# An antibody Fv against an actinomycete helix-turn-helix protein

The target was a helix-turn-helix domain-containing protein from Actinomycetes.

Target sequence: MTTATARGPLTQDELLALPAAVDVETAGRAFGIGRTTAYALVRTDQFPCKVIRAGRTVRVVTEDMLRVLAITPGNGDGAGSSHPTPPAENSSHHQR

Starting heavy (HC) and light (LC) chains, each numbered sequentially: VH: EVQLVESGAEVVKPGASVKMSCKASGYTFRLSSMHWIKQTPGQGLEWIGAIFVVDGDTSYTQKFKVKATLTSDKSSSTAYMQLSSLTSEDSAVYFCARTLIPSPLKMDYWGQGTSVTVSS VL: DIVMTQSPASLTVSLGQRATISCRASKSIYVEGVNFLHWYQQRPGQPPKLLIYLASNLESGVPARFNGSGSGTDFTLNIHPVEEEDAATYYCQHSLSSPHTFGSGTKLEIK

Predicted structure:
């Protein structure tokens, strides 16, 4: 199907090709929100999926992003399986 | 179209519990939070709490932490609020309202409200 | 908890004139270029309806005569020109952190 090459939301194929952790802007594209809003949600602990913080560096966990978006590897007719995701950890990583 | 349909009015006695529902349609329920708001005559709007549907995580205003319990059922696209140990101070209209991810935490759709009357 | 203070509690405005409603947050709700402030309209007997989100963005389907402004702690909703259907109570709300508290409301009457 059509592959998005613009600065819009990421396609399902693009999401499945992401590294294990991504920057906040890339994660924002996965949810269809701009950089400014994405960073504001991260800073207020309201981003919709798990965030790793190391000093000033902030990364978003791709596996959790895919879980929230309900995207599984091998997504297709009768395709492979994903294990149930682990329970949510800190509530500060969820939009409320 | 997006709709939030709340359960019908309740008339209950002091000390009882009530569980009201908010059925969502027209959008992907799991990618949202459901907020609950109390309105009493003359006191405006009071935020009770919210549930993040994907995880079931909840947050509450302190005064409602014991009073209210928020749950949801993804398979029926329905959010619930249970109020316990009811007193006359719990008589109010209760609204559900959603925030959709990736939205900016705005409550863009509201239910019609559930009236609760606690009388002896 | 962040306290949202609205003023005035009520106002009466002539058709075609400007209504100005103020909202003050007890602490700044501006983070990373975003004001976490929303405005709602509630007509008698109806649920609230979103008008403006993130201080100044007009919700889809809301007339352009509604305008939000301000930043940090001080915010304003302007309605110009005021029309008969604008008779309602208006609430501000922040979404910076839990609890997402509302202002006390401002009742607008049209004469």
């Amino acid at each position: 199907m059509t592959t998005a090459t613009a600065r819009g939301p990421l396609t399902q194929d693009e999401l499945l090709a992401l590294p294990a952790a991504v920057d906040v802007e890339t994660a924002g594209r996965a949810f269809g929100i701009g950089r400014t809003t994405a960073y504001a949600l991260v800073r207020t602990d309201q981003f919709p999926c798990k965030v790793i913080r190391a000093g000033r560096t902030v990364r978003v966990v791709t596996e959790d992003m895919l879980r929230v978006l309900a995207i599984t590897p091998g997504n297709g007719d009768g395709a492979g399986s994903s294990h149930p995701t682990p329970p949510a950890e800190n509530s500060s990583h969820h939009q409320r | 179209e997006v709709q939030l349909v709340e359960s019908g009015a309740e008339v209950v006695k002091p000390g009882a519990s009530v569980k009201m529902s908010c059925k969502a349609s027209g959008y992907t329920f799991r990618l949202s939070s459901m907020h609950w708001i109390k309105q009493t005559p003359g006191q405006g709007l009071e935020w009770i709490g919210a549930i993040f549907v994907v995880d079931g995580d909840t947050s509450y205003t302190q005064k409602f932490k014991v009073k209210a319990t928020l749950t949801s059922d993804k398979s029926s696209s329905t959010a619930y609020m249970q109020l316990s140990s009811l007193t006359s101070e719990d008589s109010a209209v209760y609204f559900c309202a959603r925030t959709l991810i990736p939205s900016p935490l705005k409550m863009d759709y509201w239910g019609q409200g559930t009236s609760v009357t606690v009388s002896s | 908890d962040i306290v949202m203070t609205q003023s005035p509690a009520s106002l009466t405005v002539s058709l075609g004139q400007r209504a100005t409603i103020s909202c003050r947050a007890s602490k700044s709700i501006y983070v990373e270029g975003v004001n976490f402030l929303h405005w709602y309209q509630q007509r008698p007997g109806q649920p609230p309806k979103l008008l403006i989100y993130l201080a100044s963005n007009l919700e889809s389907g809301v007339p352009a005569r509604f305008n939000g402004s301000g930043s940090g702690t001080d915010f304003t909703l302007n309605i110009h020109p005021v029309e008969e259907e604008d008779a309602a109570t208006y609430y501000c709300q922040h979404s910076l952190s839990s609890p997402h508290t509302f202002g006390s409301g401002t009742k607008l009457e049209i004469k």

All structures and changes in binding described here were computed, and none was checked by experiment.

## CDR-L1, CDR-L3 and CDR-H2

The first design carried LC V34G/L96F/H100T. LC V34 in CDR-L1 had rested against target T36 and A40. In CDR-L3, LC L96 had packed against target T44 and hydrogen-bonded through its backbone to Q46, which LC H100 only grazed. Predicted affinity decreased sharply, and the starting design remained the current lead. No reliable binding arrangement emerged. Glycine may have removed useful packing against the target helix, but any of the three substitutions could have been responsible.

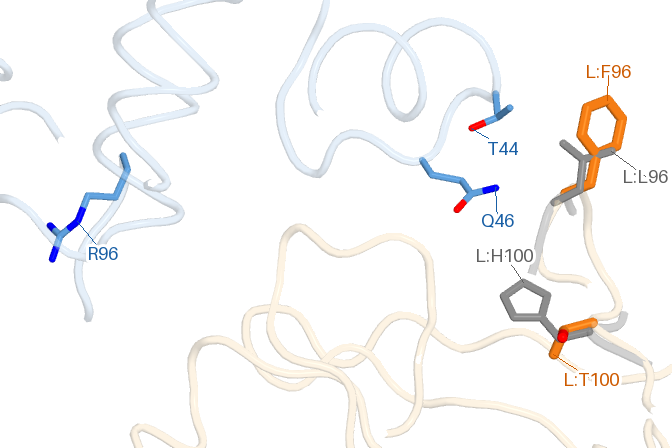
LC L96F/H100T near target T44, Q46 and R96, with old side chains gray, new ones orange and target residues blue, as in all the close-ups. Throughout, dashed lines are the polar contacts of just the one model drawn; the text counts only contacts that most of the models share.

Next came HC D55K/S59G with LC L96K. In CDR-H2, HC D55 had formed a salt bridge with target R67 and HC S59 had made no lasting contact, while LC L96 lay against T44 and Q46. This design ranked better and became the current lead. The binder shifted, and HC K55 formed a salt bridge with target D64 and a hydrogen bond to the P48 backbone, although it sat near the like charge of R67. LC K96 lost the T44 packing but kept the backbone bond to Q46, and LC H100 gained its own bond to Q46. The new polar contacts may have outweighed the losses, though no substitution could be credited alone.

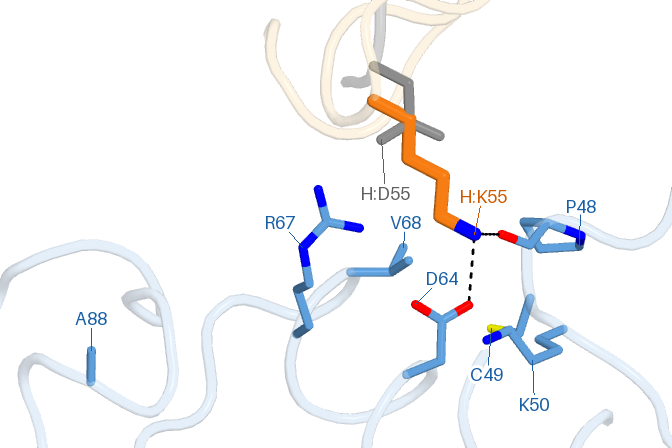
HC D55K beside target P48, D64 and R67.

## The heavy-chain loops and the CDR-L1 tip

HC R30Y/F52I/I101W altered all three heavy-chain CDRs. HC R30 had hydrogen-bonded to the backbone of target R67 and V68 and packed against A70. HC F52 had covered target P48, and HC I101 had touched F31 and P48. Computed binding went down steeply, and the design was dropped. HC W101 reached target F31, I33, L41, F47 and P48, but HC I52 lost contact and HC Y30 bonded only to R67 while leaning on V68. In the shifted complex, HC V54 left V68 and HC K55 lost its salt bridge. The bulky tryptophan may have gained its contacts by displacing neighboring loops.

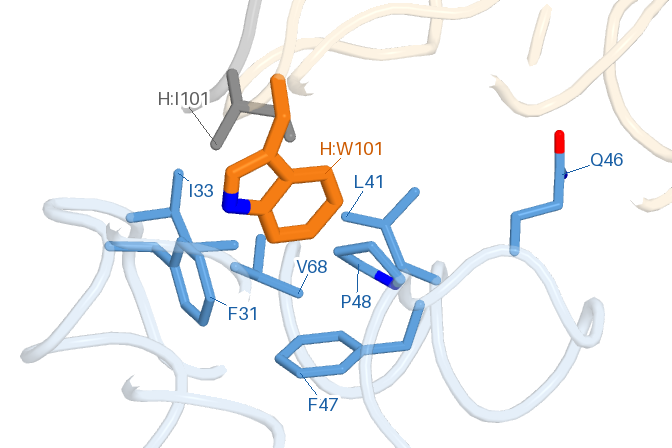
HC I101W among target F31, I33, L41, F47 and P48.

LC E32W was tested alone, replacing a CDR-L1 glutamate that had lain against target Y39, A40 and R43. It was computed to be strongly unfavorable and was not kept. The complex could not be modelled with confidence. A large indole probably fitted this helix surface poorly, and it also removed a negative charge near R43.

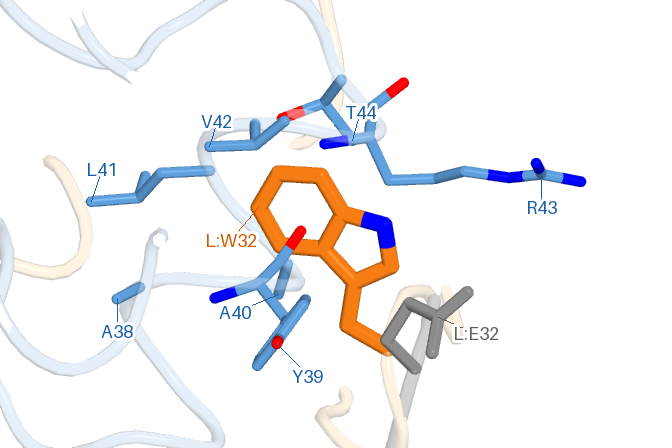
LC E32W laid onto the earlier design's pose, beside target Y39, A40 and R43.

The following design combined HC R30T/P102L with LC K96Y. HC R30 had held the backbone of target R67 and V68, HC P102 in CDR-H3 had packed against F31 and I33, and LC K96 had bonded to Q46. The combination was far inferior by the score, so the current lead stood. HC T30 made no stable contact, and HC L102 retained only F31. LC Y96 kept the Q46 bond and added T44 packing, but LC F36 lost T44 as the binder moved. Threonine was probably too short to replace arginine's backbone bonds, one plausible cost among several.

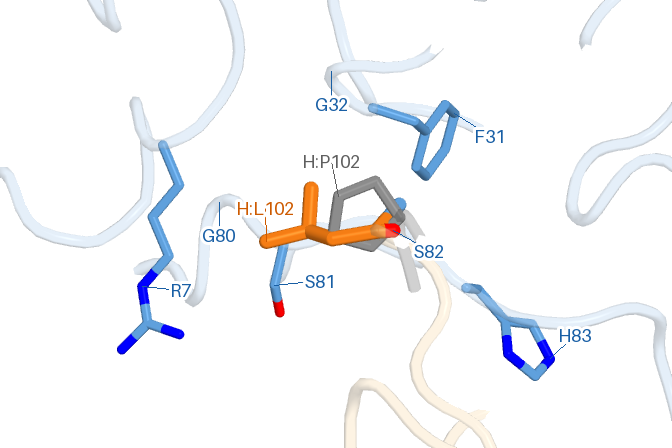
HC P102L near target F31 and G32, with the old binder laid onto the new pose.

## Around the target helix at T36 to T44

HC K55D/L105T with LC L54Y followed. HC K55 had engaged target D64 and P48 close to R67, HC L105 in CDR-H3 had packed against L41 and Q46, and LC L54 in CDR-L2 had had no regular partner. Predicted affinity increased, making this the current lead. The restored HC D55 paired with target R67 again, and LC Y54 reached T37. HC T105 only brushed its old partners, while HC P104 settled onto L41. The shift cost HC P102 its F31 contact and LC H100 its Q46 bond. Broader coverage of the helix and relief of charge repulsion may both have helped, but their shares were unresolved.

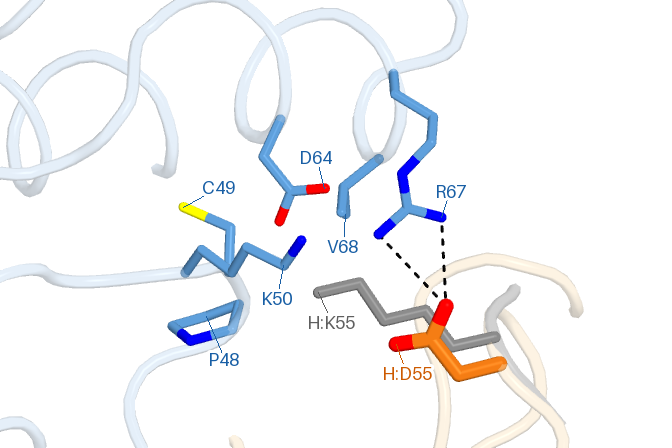
HC K55D beside target P48, D64 and R67.

LC V34I/F36M/Y54L changed three residues facing that helix. LC V34 had contacted target T36 and A40, LC F36 had spanned A40, L41 and T44, and LC Y54 had touched T37. The design ranked much worse and was set aside. LC I34 kept only A40, LC M36 merely skimmed T44 and Q46, and LC L54 lost contact. The binder moved, breaking the HC D55 salt bridge, though HC T105 gained a bond to Q46. Flexible aliphatic side chains probably covered the helix less well than the two aromatic rings.

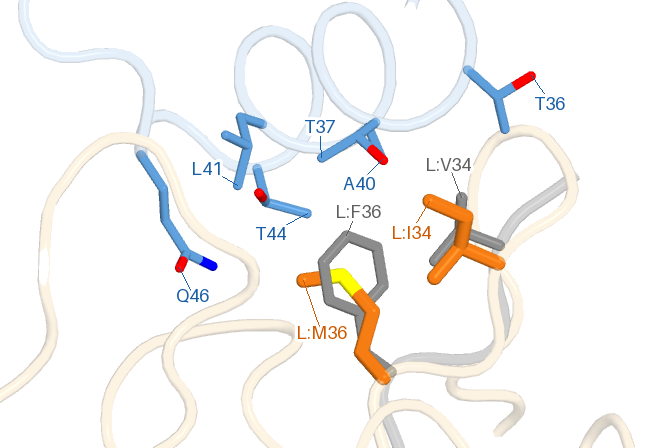
LC V34I/F36M facing target T36, A40, L41 and T44.

## CDR-H3 and its neighbors

HC R30T/P102L with LC K96Y was then applied to the newer lead. Here HC R30 had bonded to the target R67 and V68 backbone despite the nearby charge of R67, HC P102 had touched G32 and I33, and LC K96 had bonded to Q46. Computed binding again fell a long way, and nothing was carried forward. HC T30 was disengaged, HC L102 packed against F31, and LC Y96 added T44, while HC L31 lost V68. The repetition suggested a cost in the combination itself, without identifying which member caused it.

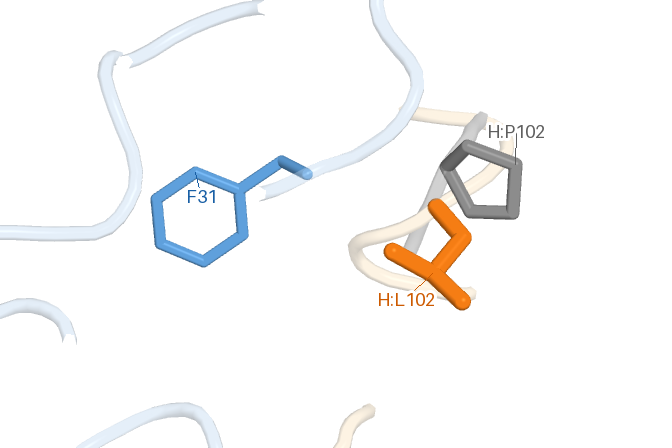
HC P102L beside target F31, with the old binder laid onto the new pose.

HC P102S alone replaced the proline that had rested on target G32 and I33. The substitution was computed to be favorable, and this design became the current lead. The binder shifted slightly or otherwise resettled, with HC S102 making only glancing contact with F31, G32 and I33. The contacts did not explain the gain. A small residue free of proline's ring constraint may have let the loop sit more comfortably.

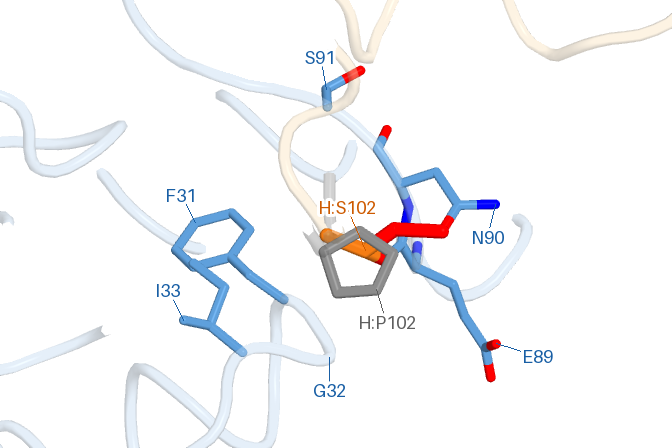
HC P102S near target F31, G32 and I33, with the old binder laid onto the new pose.

Another design joined HC L100N/I101F to LC K96Y. HC L100 had made no persistent contact, HC I101 had packed against target F31 and P48, and LC K96 had bonded to Q46. It was inferior by the score and was not adopted. HC N100 stayed unengaged, while HC F101 added target V68, LC Y96 added T44, and HC L31 gained L69 in a shifted complex. These extra contacts gave no reason for the decline, which might have reflected altered loop shape.

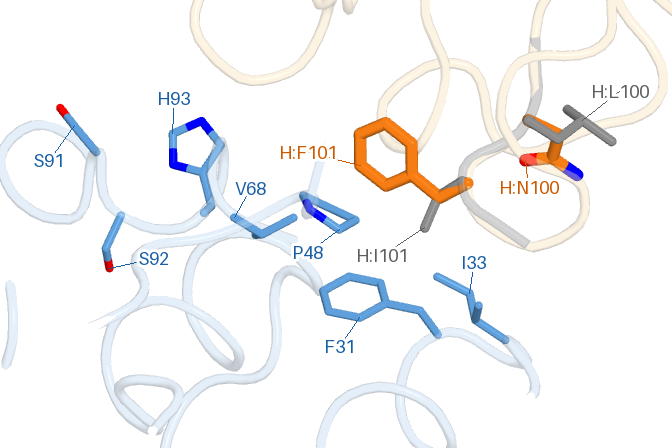
HC L100N/I101F near target F31, P48 and V68.

## The interface margins and aromatic contacts

HC D57E lengthened a CDR-H2 side chain that had lightly touched target H93, H94 and Q95. Predicted affinity was essentially unchanged, and aspartate was retained. After a shift, HC E57 was similarly loose against S92, H93 and H94. This terminal stretch of the target apparently offered neither acid a firm partner.

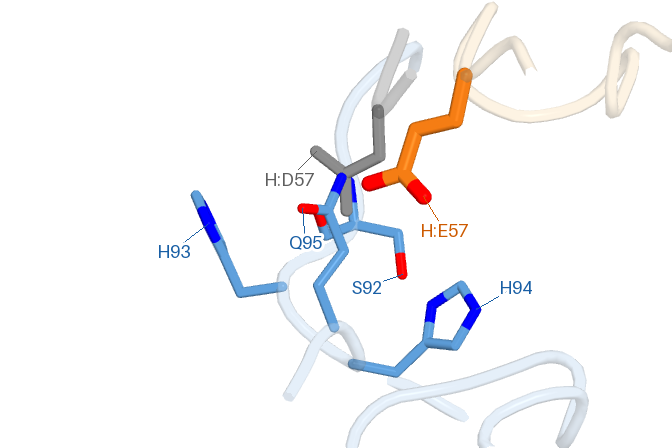
HC D57E beside target S92, H93, H94 and Q95.

HC L100V was combined with LC F36K/K96T. HC L100 had lacked a steady partner, LC F36 had covered target A40, L41 and T44, and LC K96 had bonded to Q46. The design ranked far worse and was discarded. It yielded no dependable model of the complex. Placing a charged lysine against a largely nonpolar patch was a likely cost, although the other substitutions could have contributed.

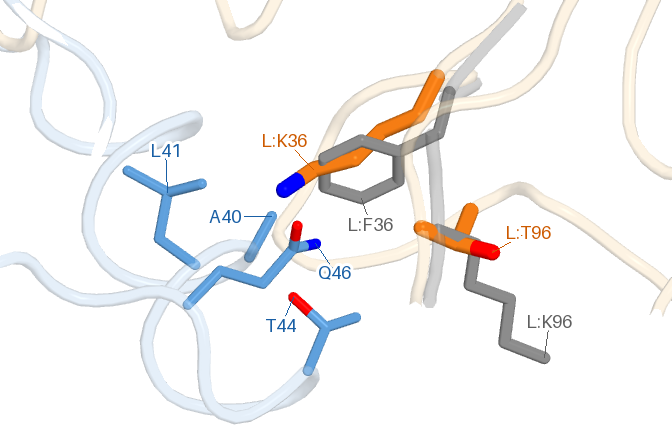
LC F36K/K96T laid onto the earlier design's pose, near target A40, L41, T44 and Q46.

HC D55G removed the side chain that had paired with target R67. Computed binding stayed about level, and the current lead kept aspartate. HC G55 made no stable contact, so the salt bridge appeared to contribute little overall, perhaps because pairing the charges barely repaid their loss of hydration.

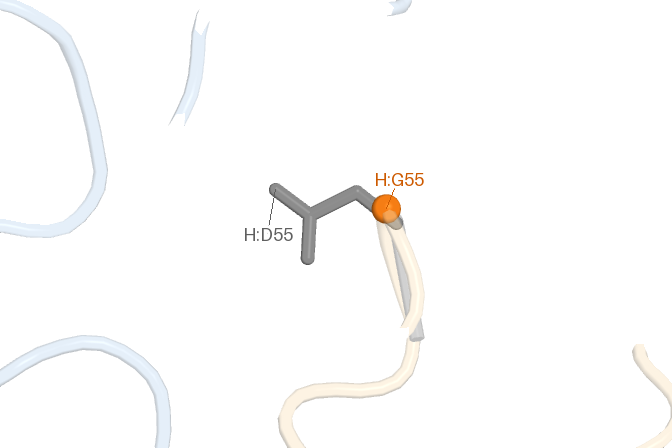
HC D55G, with the old binder laid onto the new pose and no target residue close enough to be drawn.

HC T99V changed a residue at the base of CDR-H3 that had had no lasting target contact. The design ranked about the same and was not taken forward. HC V99 also stayed clear of the target, although the binder shifted and HC P104 gained I33. Exchanging a hydroxyl for a methyl group seemed to matter little here.

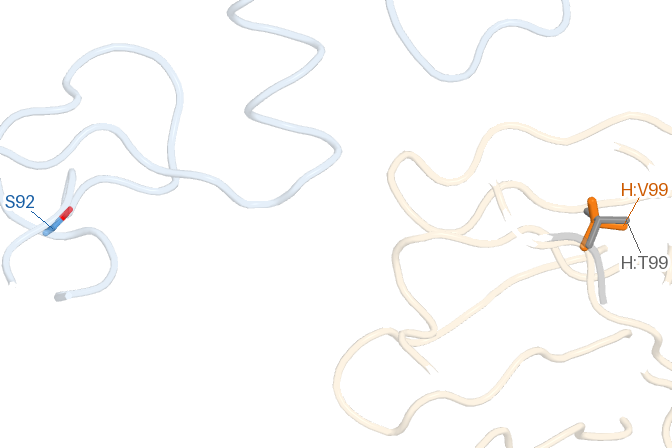
HC T99V with target S92.

HC F52Q/S102L was paired with LC Y54L. HC F52 had packed against target P48 and H93, HC S102 had skimmed F31 to I33, and LC Y54 had touched T37. Predicted affinity decreased greatly, leaving the current lead in place. In the shifted complex, HC Q52 hardly reached P48, HC L102 packed against F31, and LC L54 lost T37. Losing two aromatic contacts was a plausible cause, as was added bulk at HC position 102.

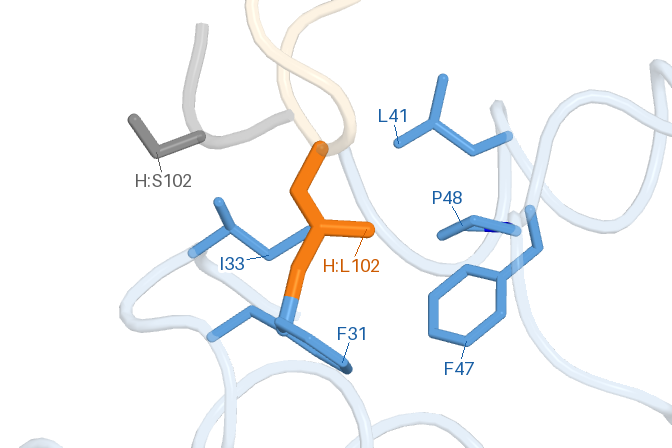
HC S102L near target F31, I33 and P48, with the old binder laid onto the new pose.

## What the target wants from a binder

The best design carried HC S59G/P102S/L105T and LC L54Y/L96K. It ranked far better than the start, and its interface was modelled with confidence.

Final sequences: VH: EVQLVESGAEVVKPGASVKMSCKASGYTFRLSSMHWIKQTPGQGLEWIGAIFVVDGDTGYTQKFKVKATLTSDKSSSTAYMQLSSLTSEDSAVYFCARTLISSPTKMDYWGQGTSVTVSS VL: DIVMTQSPASLTVSLGQRATISCRASKSIYVEGVNFLHWYQQRPGQPPKLLIYYASNLESGVPARFNGSGSGTDFTLNIHPVEEEDAATYYCQHSKSSPHTFGSGTKLEIK

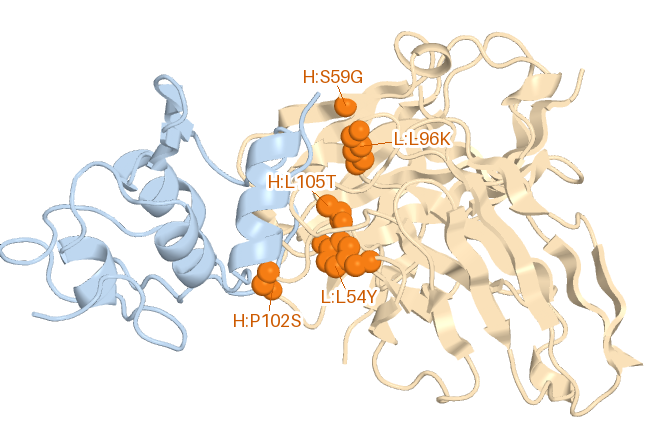
The final complex, with the target pale blue, the binder pale orange and side chains that differ from the start as orange spheres.

The predictions favored close coverage of the target helix from T36 to T44, using compact LC V31 and V34, aromatic LC F36 and Y54, and HC P104. They favored acidic LC E32 beside target R43, where tryptophan alone was strongly unfavorable. Target Q46 was held by the backbone of LC S95 and K96, and the added packing of tyrosine at LC position 96 never came with a better rank.

On the heavy chain, the predictions favored the long, hydrogen-bonding R30 at the target R67 and V68 backbone, aromatic F52 on target P48, and medium-sized hydrophobic I101 against target F31 and P48. Serine at HC position 102 was the only gain isolated by a single substitution. HC D55G, D57E and T99V were each about neutral, so even the salt bridge to target R67 appeared optional.

The predictions argued against replacing HC R30 or the aromatic contacts, and against larger side chains at HC positions 101 and 102, although those warnings came from combined substitutions. Additional contacts repeatedly accompanied lower predicted affinity, suggesting that the fit of the loops together mattered more than the reach of any one side chain.